# Fitting a minibinder to nucleoside diphosphate kinase

How can a small protein cover an oily patch surrounded by charges? Burying nonpolar surface generally pays, but stripping water from charged groups is costly. This site on nucleoside diphosphate kinase from Fervidobacterium nodosum presents both kinds of chemistry.

The target sequence: MERTFVILKPNAVRRGLVGEILKRFEQRGIKIVGLKFLKMTREQAEKLYEPHKGKQFYDELLEFMLSGPIVAVILEAPRCLELVRHIVGATDPLKAEAGSIRGEFALTVTKNLIHASDSTDNFIRESSIFFSPSEIIDYYLDVQDDI

The starting binder, 63 residues long: SLEEEERNLIKRIEFFYRILEEAEEEVANGDEDGEYGSEEDFEIVYDIIDWLEEELEKVRRKQ

This is the structural model for those sequences.
Amino acid sequence: MERTFVILKPNAVRRGLVGEILKRFEQRGIKIVGLKFLKMTREQAEKLYEPHKGKQFYDELLEFMLSGPIVAVILEAPRCLELVRHIVGATDPLKAEAGSIRGEFALTVTKNLIHASDSTDNFIRESSIFFSPSEIIDYYLDVQDDI
Amino acid sequence: SLEEEERNLIKRIEFFYRILEEAEEEVANGDEDGEYGSEEDFEIVYDIIDWLEEELEKVRRKQ
Repeated sequence: MERTFVILKPNAVRRGLVGEILKRFEQRGIKIVGLKFLKMTREQAEKLYEPHKGKQFYDELLEFMLSGPIVAVILEAPRCLELVRHIVGATDPLKAEAGSIRGEFALTVTKNLIHASDSTDNFIRESSIFFSPSEIIDYYLDVQDDI
Repeated sequence: SLEEEERNLIKRIEFFYRILEEAEEEVANGDEDGEYGSEEDFEIVYDIIDWLEEELEKVRRKQ
């Protein structure tokens, strides 16, 4: 079993998509083992985006991520890092409102709404900003052995 | 003012669209040394534009 870290960004929360996004993970048999609804502190945002410090977009990125609450999630599944990034990165062929500019860069609606860790090292670093060990809950998923 | 807020948001949106345009040109020309960063950097710029456009729409509705 492998774990990854996910943030539902402020735009996902403002659009009322938290339930829809979590449903997509659970429908794939992915277990939720940590879940927090919070407004990120500036310190947390700076820690999360430390690798991007100095980029032209850094200050705007922090302003965006501080613009509203987020949902921080720890997920668990076989090959969870790869599986979750695949789900997040899936191209939506029905991009009627995305406009041609987004089509040119092949971005998905889901990518705009979700941050997902790209490695085990980044899962450890990123999740520890938001979760203590006691806030990660181990339990048995009813269908875990039947699938 | 709302008018000043609108102008500020438009300028910021234009700035980030220019970054995307330059990044696309760098990829099309095979320029590996360009300012286009990782795929993640590109996605972040899109997130910012999407957010700023929502803020602009809010300001315009108040007018």

Every structure and effect on binding here is a model's prediction, presumably a reasonable guess, and none is measured. Each design mutates the parent sequence, the best binder so far. Residues belong to the binder unless assigned to the target.

## 1. F42V, I44M, D47Y

What do F42V, I44M and D47Y do to helix 2? Together they are computed to be strongly unfavorable. Position 42 stays off the interface, and methionine keeps isoleucine's neighbors. Tyrosine reaches target K111 but forfeits the salt bridge to target K9, a plausible cost that this combination cannot isolate.

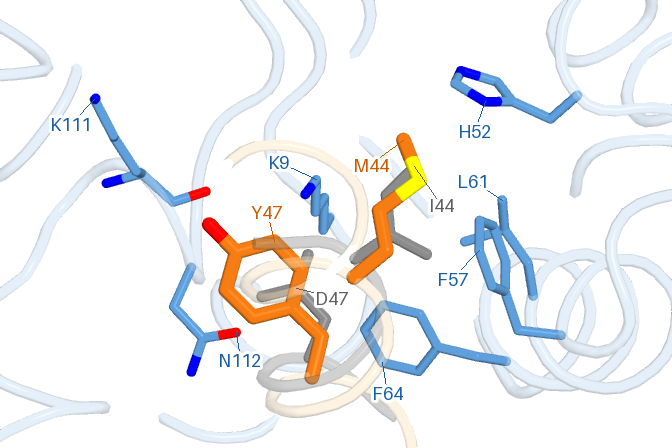
D47Y and I44M near target K9, F57 and K111, with old side chains gray, new ones orange and target residues blue. Here and below, any dashes link polar atoms that lie close in one sampled model; the text follows the consensus of the predictions, so the two can differ.

## 2. I44V

And I44V alone? Binding is less likely, by the model. Isoleucine lies against target H52, F57 and L61. Valine, one carbon smaller, loses H52, suggesting that reach matters here.

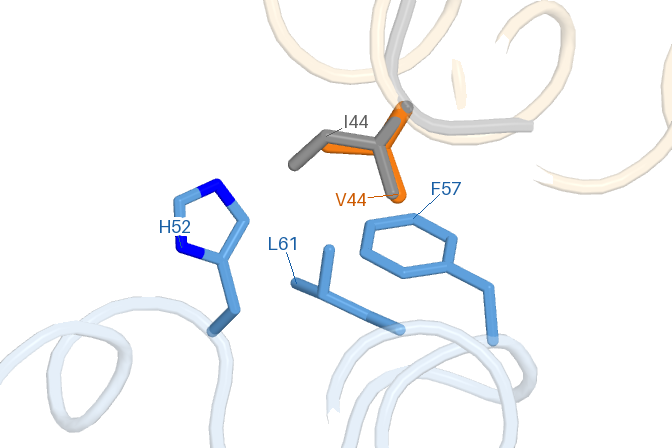
I44V beside target H52, F57 and L61.

## 3. R12H, F15S, V45T

How do R12H and F15S in helix 1 fare with V45T? The set is computed to be unfavorable. Arginine's salt bridges to target E60 and E63 give way to a hydrogen bond with E60. Serine loses a faint contact with target Q56, and the more polar threonine only grazes target F57. Any of these could contribute.

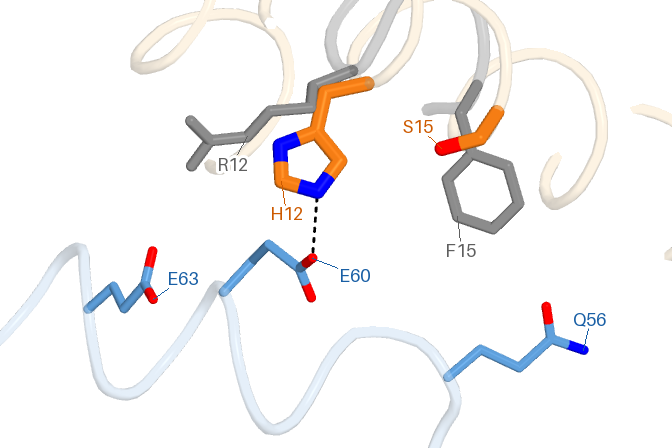
R12H and F15S with target Q56, E60 and E63.

## 4. F16R, I48M, W51I

What about F16R, I48M and W51I? This design is far less likely to bind, by the model. The original residues cover target F57, E60, L61, E63, F64 and S67. The mutant cannot be placed reliably, so its contacts offer no explanation.

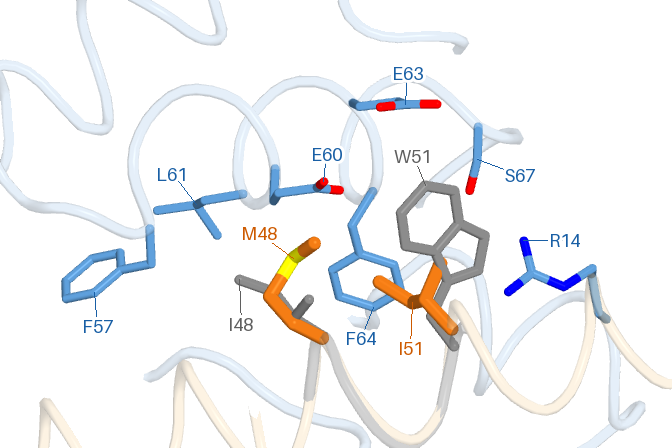
W51I and I48M laid onto the parent's pose, near target F57, L61 and F64.

## 5. I44L, I48P, K58G

What follows from I44L, I48P and K58G? The result is computed to be very unfavorable. Leucine keeps the same partners, and glycine removes a positive charge near target R14. Proline, however, loses target F57 and L61. Both proline and glycine may also destabilize helix 2.

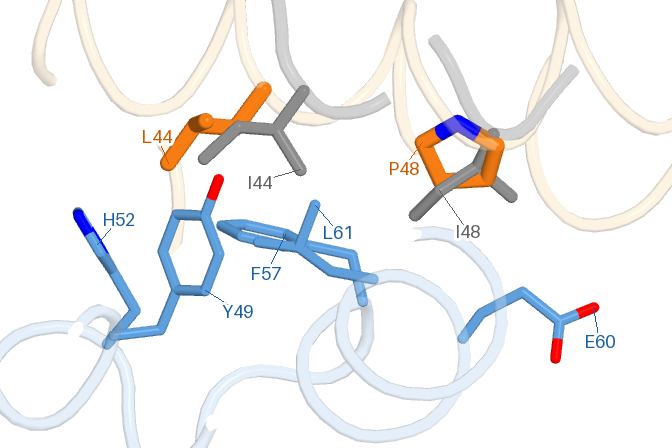
I44L and I48P among target H52, F57, E60 and L61.

## 6. R12N, D50I, E54D

Where do R12N, D50I and E54D lead? They make binding less likely, by the model. Position 12 trades its salt bridges for a hydrogen bond to target E60, position 50 loses target R15, and the shorter acid at 54 holds target R15 but not R14. The reduced charge pairing probably adds up.

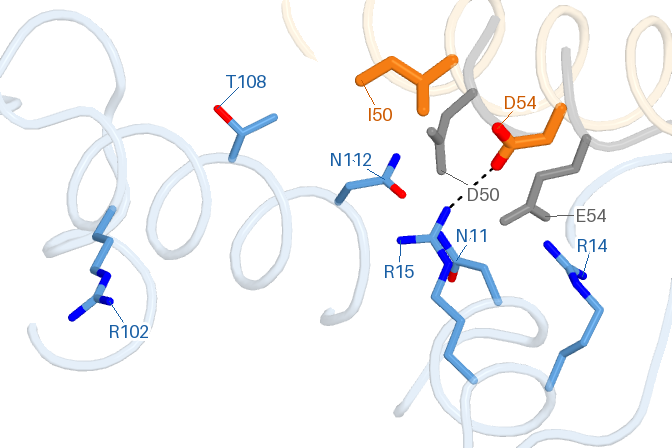
D50I and E54D with target R14, R15 and N112.

## 7. I19V

Does I19V in helix 1 matter? It is computed to be neutral. Valine only brushes target Q56, where isoleucine rests, so that contact seems to contribute little.

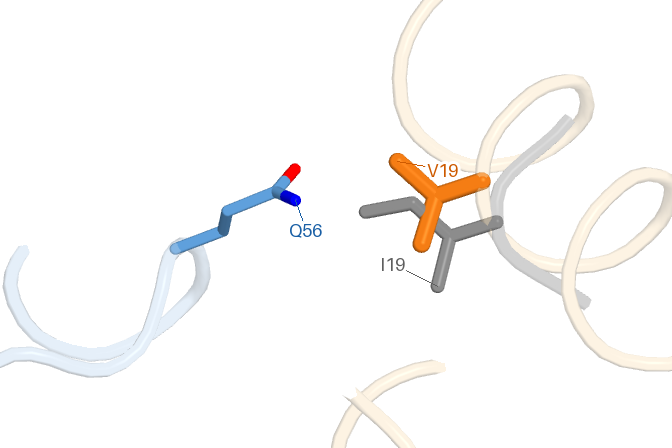
I19V beside target Q56.

## 8. Y46Q

What of Y46Q in helix 2? Binding is about as likely as before, by the model. The ring's contact with target I101 disappears without replacement and appears dispensable in this parent sequence.

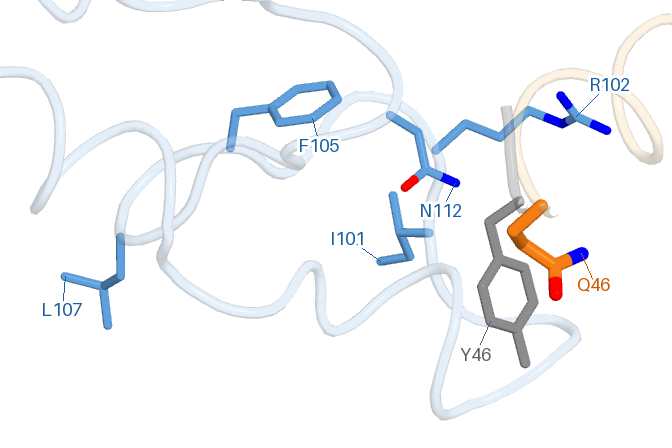
Y46Q near target I101, R102 and F105.

## 9. E24F

What happens when E24F puts a ring on helix 1? The mutation is computed to make little difference. Neither residue holds a lasting contact with the target, so the added nonpolar surface presumably goes unused.

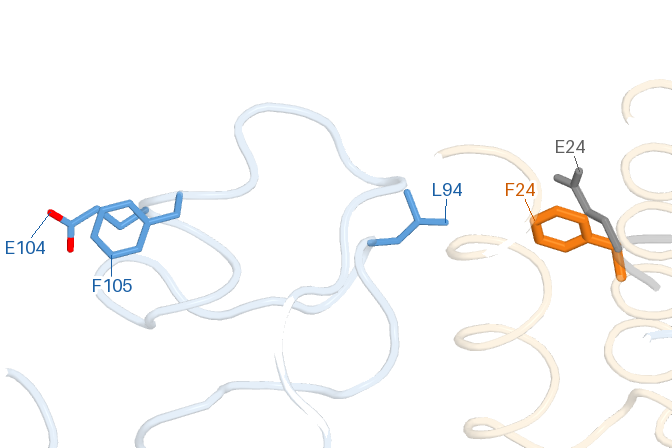
E24F with target L94, E104 and F105.

## 10. F15V, Y46Q, D50Q

How do F15V, Y46Q and D50Q combine? They are computed to be roughly neutral. Positions 15 and 46 release target Q56 and I101. Position 50 exchanges its salt bridge with target R15 for a hydrogen bond to target N112, which may compensate.

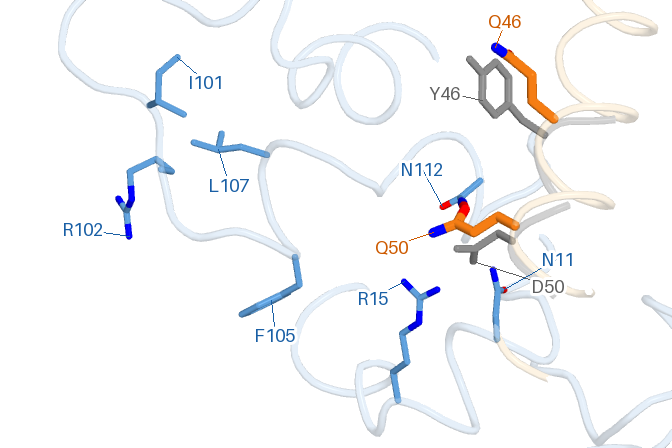
D50Q and Y46Q near target R15, I101 and N112.

## 11. D41F, E43Y, L52N

And D41F, E43Y and L52N, all in helix 2? By the model, binding becomes much less likely. The new rings touch target F57, F105 and K111, but the acids' salt bridges to target K55 and K111 vanish. L52 hardly meets the target, so asparagine might instead disturb the binder's own packing.

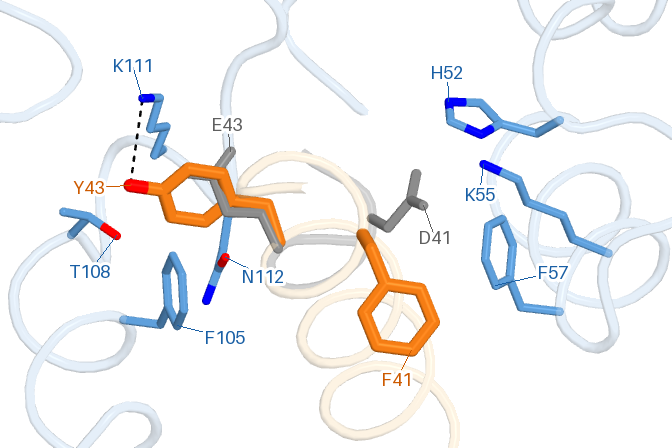
E43Y and D41F with target K55, F57, F105 and K111.

## 12. F16Q

What does F16Q do in helix 1? It is computed to be favorable, and this design replaces the start as the parent sequence. Phenylalanine presses against target F57 and E60, whereas glutamine skims them. I19 now reaches target F57, although I48 loses it and R12 loses target E63. A polar group may suit the neighboring acid better, but the contacts do not clearly explain the gain.

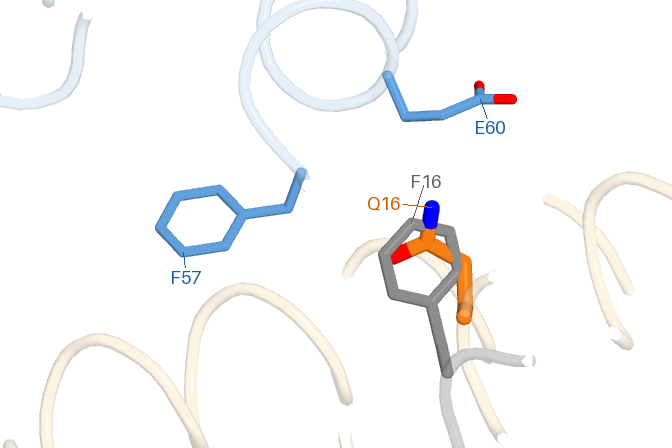
F16Q beside target F57 and E60.

## 13. F15V, F42L, W51F

What comes of adding F15V, F42L and W51F? The design is more likely to bind, by the model, and all three enter the parent sequence. Valine eases away from target Q56, and position 42 remains outside the interface. F51 keeps tryptophan's partners, target E63, F64 and S67, while R12 regains its bridge to E63. The smaller ring may fit better, though no mutation can take sole credit.

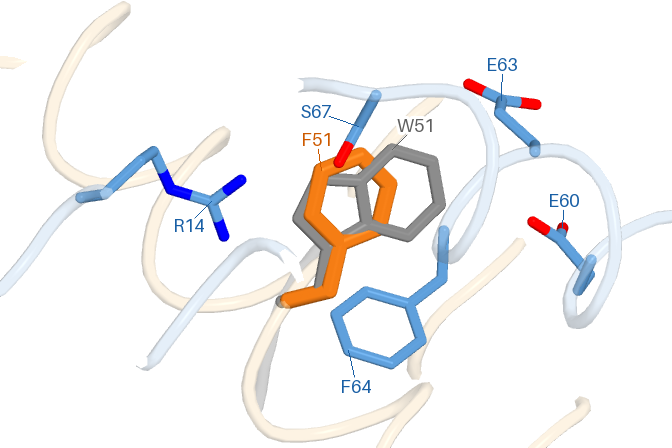
W51F against target E63, F64 and S67.

## 14. I19V, Y46Q, D50R

How does this parent sequence take I19V, Y46Q and D50R? They are computed to be unfavorable. Y46 now lies against target R102 and F105, and glutamine loses both, while valine loses target F57. Arginine replaces an acid paired with target R15 and R102. Charge reversal is a likely cost, but the other mutations, neutral earlier, may matter in this setting.

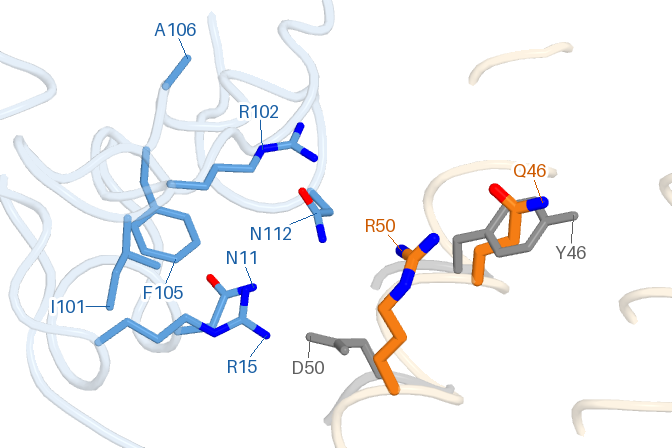
D50R and Y46Q near target R15, R102 and F105.

## 15. D41Q

What if D41Q swaps an acid for an amide? By the model, the mutant is less likely to bind. Glutamine touches target H52, K55 and F57, but a hydrogen bond replaces the salt bridge to K55. The charge seems worth more than the added packing.

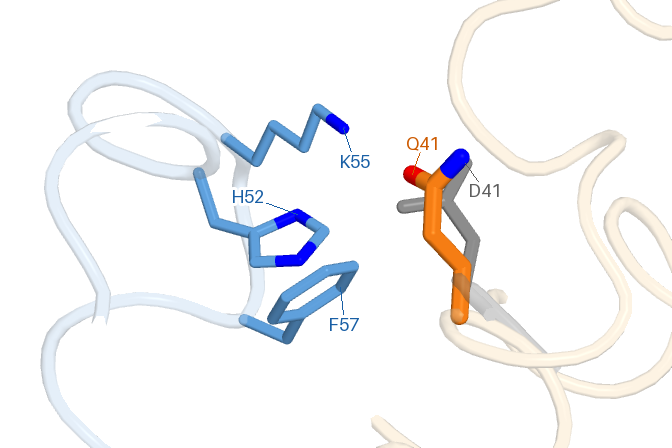
D41Q with target H52, K55 and F57.

## 16. D47Y

What does D47Y do by itself? It is computed to be unfavorable. Tyrosine spreads across target K9, L61, F64 and N112, yet cannot balance the lysine's charge as aspartate does. Again, broader contact apparently fails to repay a lost salt bridge.

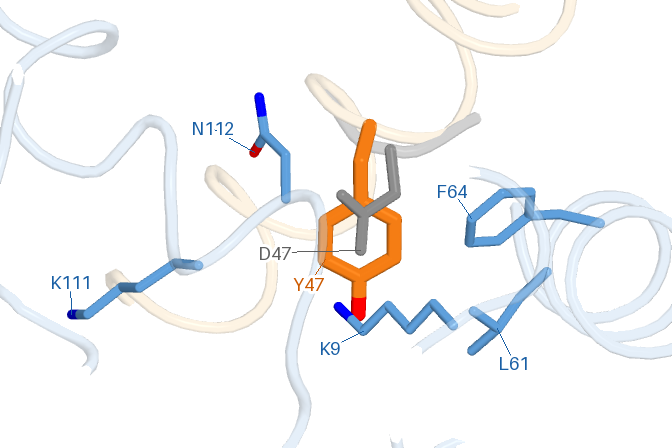
D47Y among target K9, L61, F64 and N112.

## 17. E35Y, D47F, F51Y

How about E35Y in the loop, with D47F and F51Y? Binding is far less likely, by the model. Y35 adds a hydrogen bond to the backbone of target G54, but F47 gives up the bridge to target K9, and Y51 loses target E63. The missing acid at 47 probably explains part of the drop.

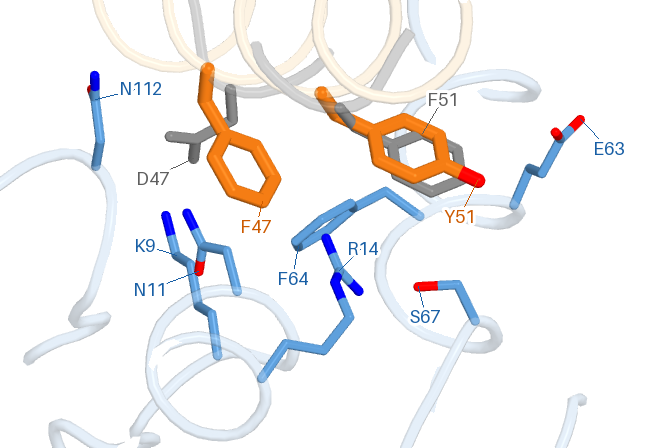
D47F and F51Y near target K9, E63 and F64.

## 18. I48V

What changes with I48V? The effect is computed to be about neutral, and the parent sequence stays. Valine loses target F57 but retains E60 and L61, and L52 settles against target E60, perhaps making up the difference.

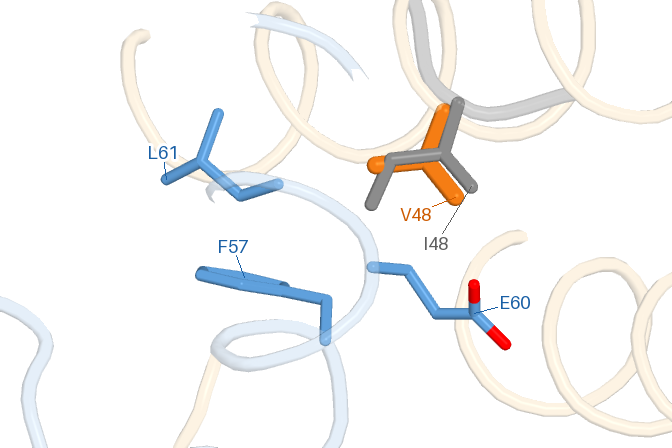
I48V beside target F57, E60 and L61.

## What this target wants

The best is design 13, which carries F15V, F16Q, F42L and W51F. By the model, it is far more likely to bind than the start, and its interface is predicted with confidence.

Its sequence: SLEEEERNLIKRIEVQYRILEEAEEEVANGDEDGEYGSEEDLEIVYDIIDFLEEELEKVRRKQ

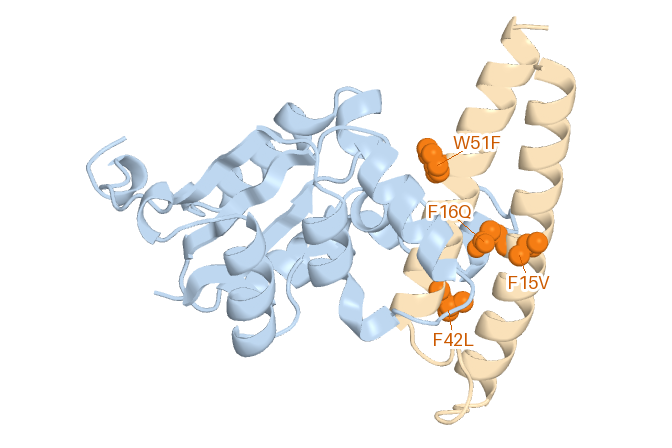
The final complex, with the target pale blue, the binder pale orange and side chains that differ from the start as orange spheres.

The predictions favor a nonpolar face on helix 2, with I44, V45 and I48 around target F57 and L61, and an aromatic ring at 51 against target F64. Position 44 seems to need isoleucine's reach, while 48 tolerates valine. Nearby, glutamine is preferred to phenylalanine at 16.

Around that face, they favor complementary charges. The clearest cases are D41 with target K55 and D47 with target K9. Combined mutations also suggest keeping R12 for target E60 and E63, and E54 for target R14 and R15, while position 50 accepts an acid or, in one combination, glutamine.

They argue against trading the acids at 41 and 47 for extra packing and, less directly, against proline at 48 or a positive charge at 50.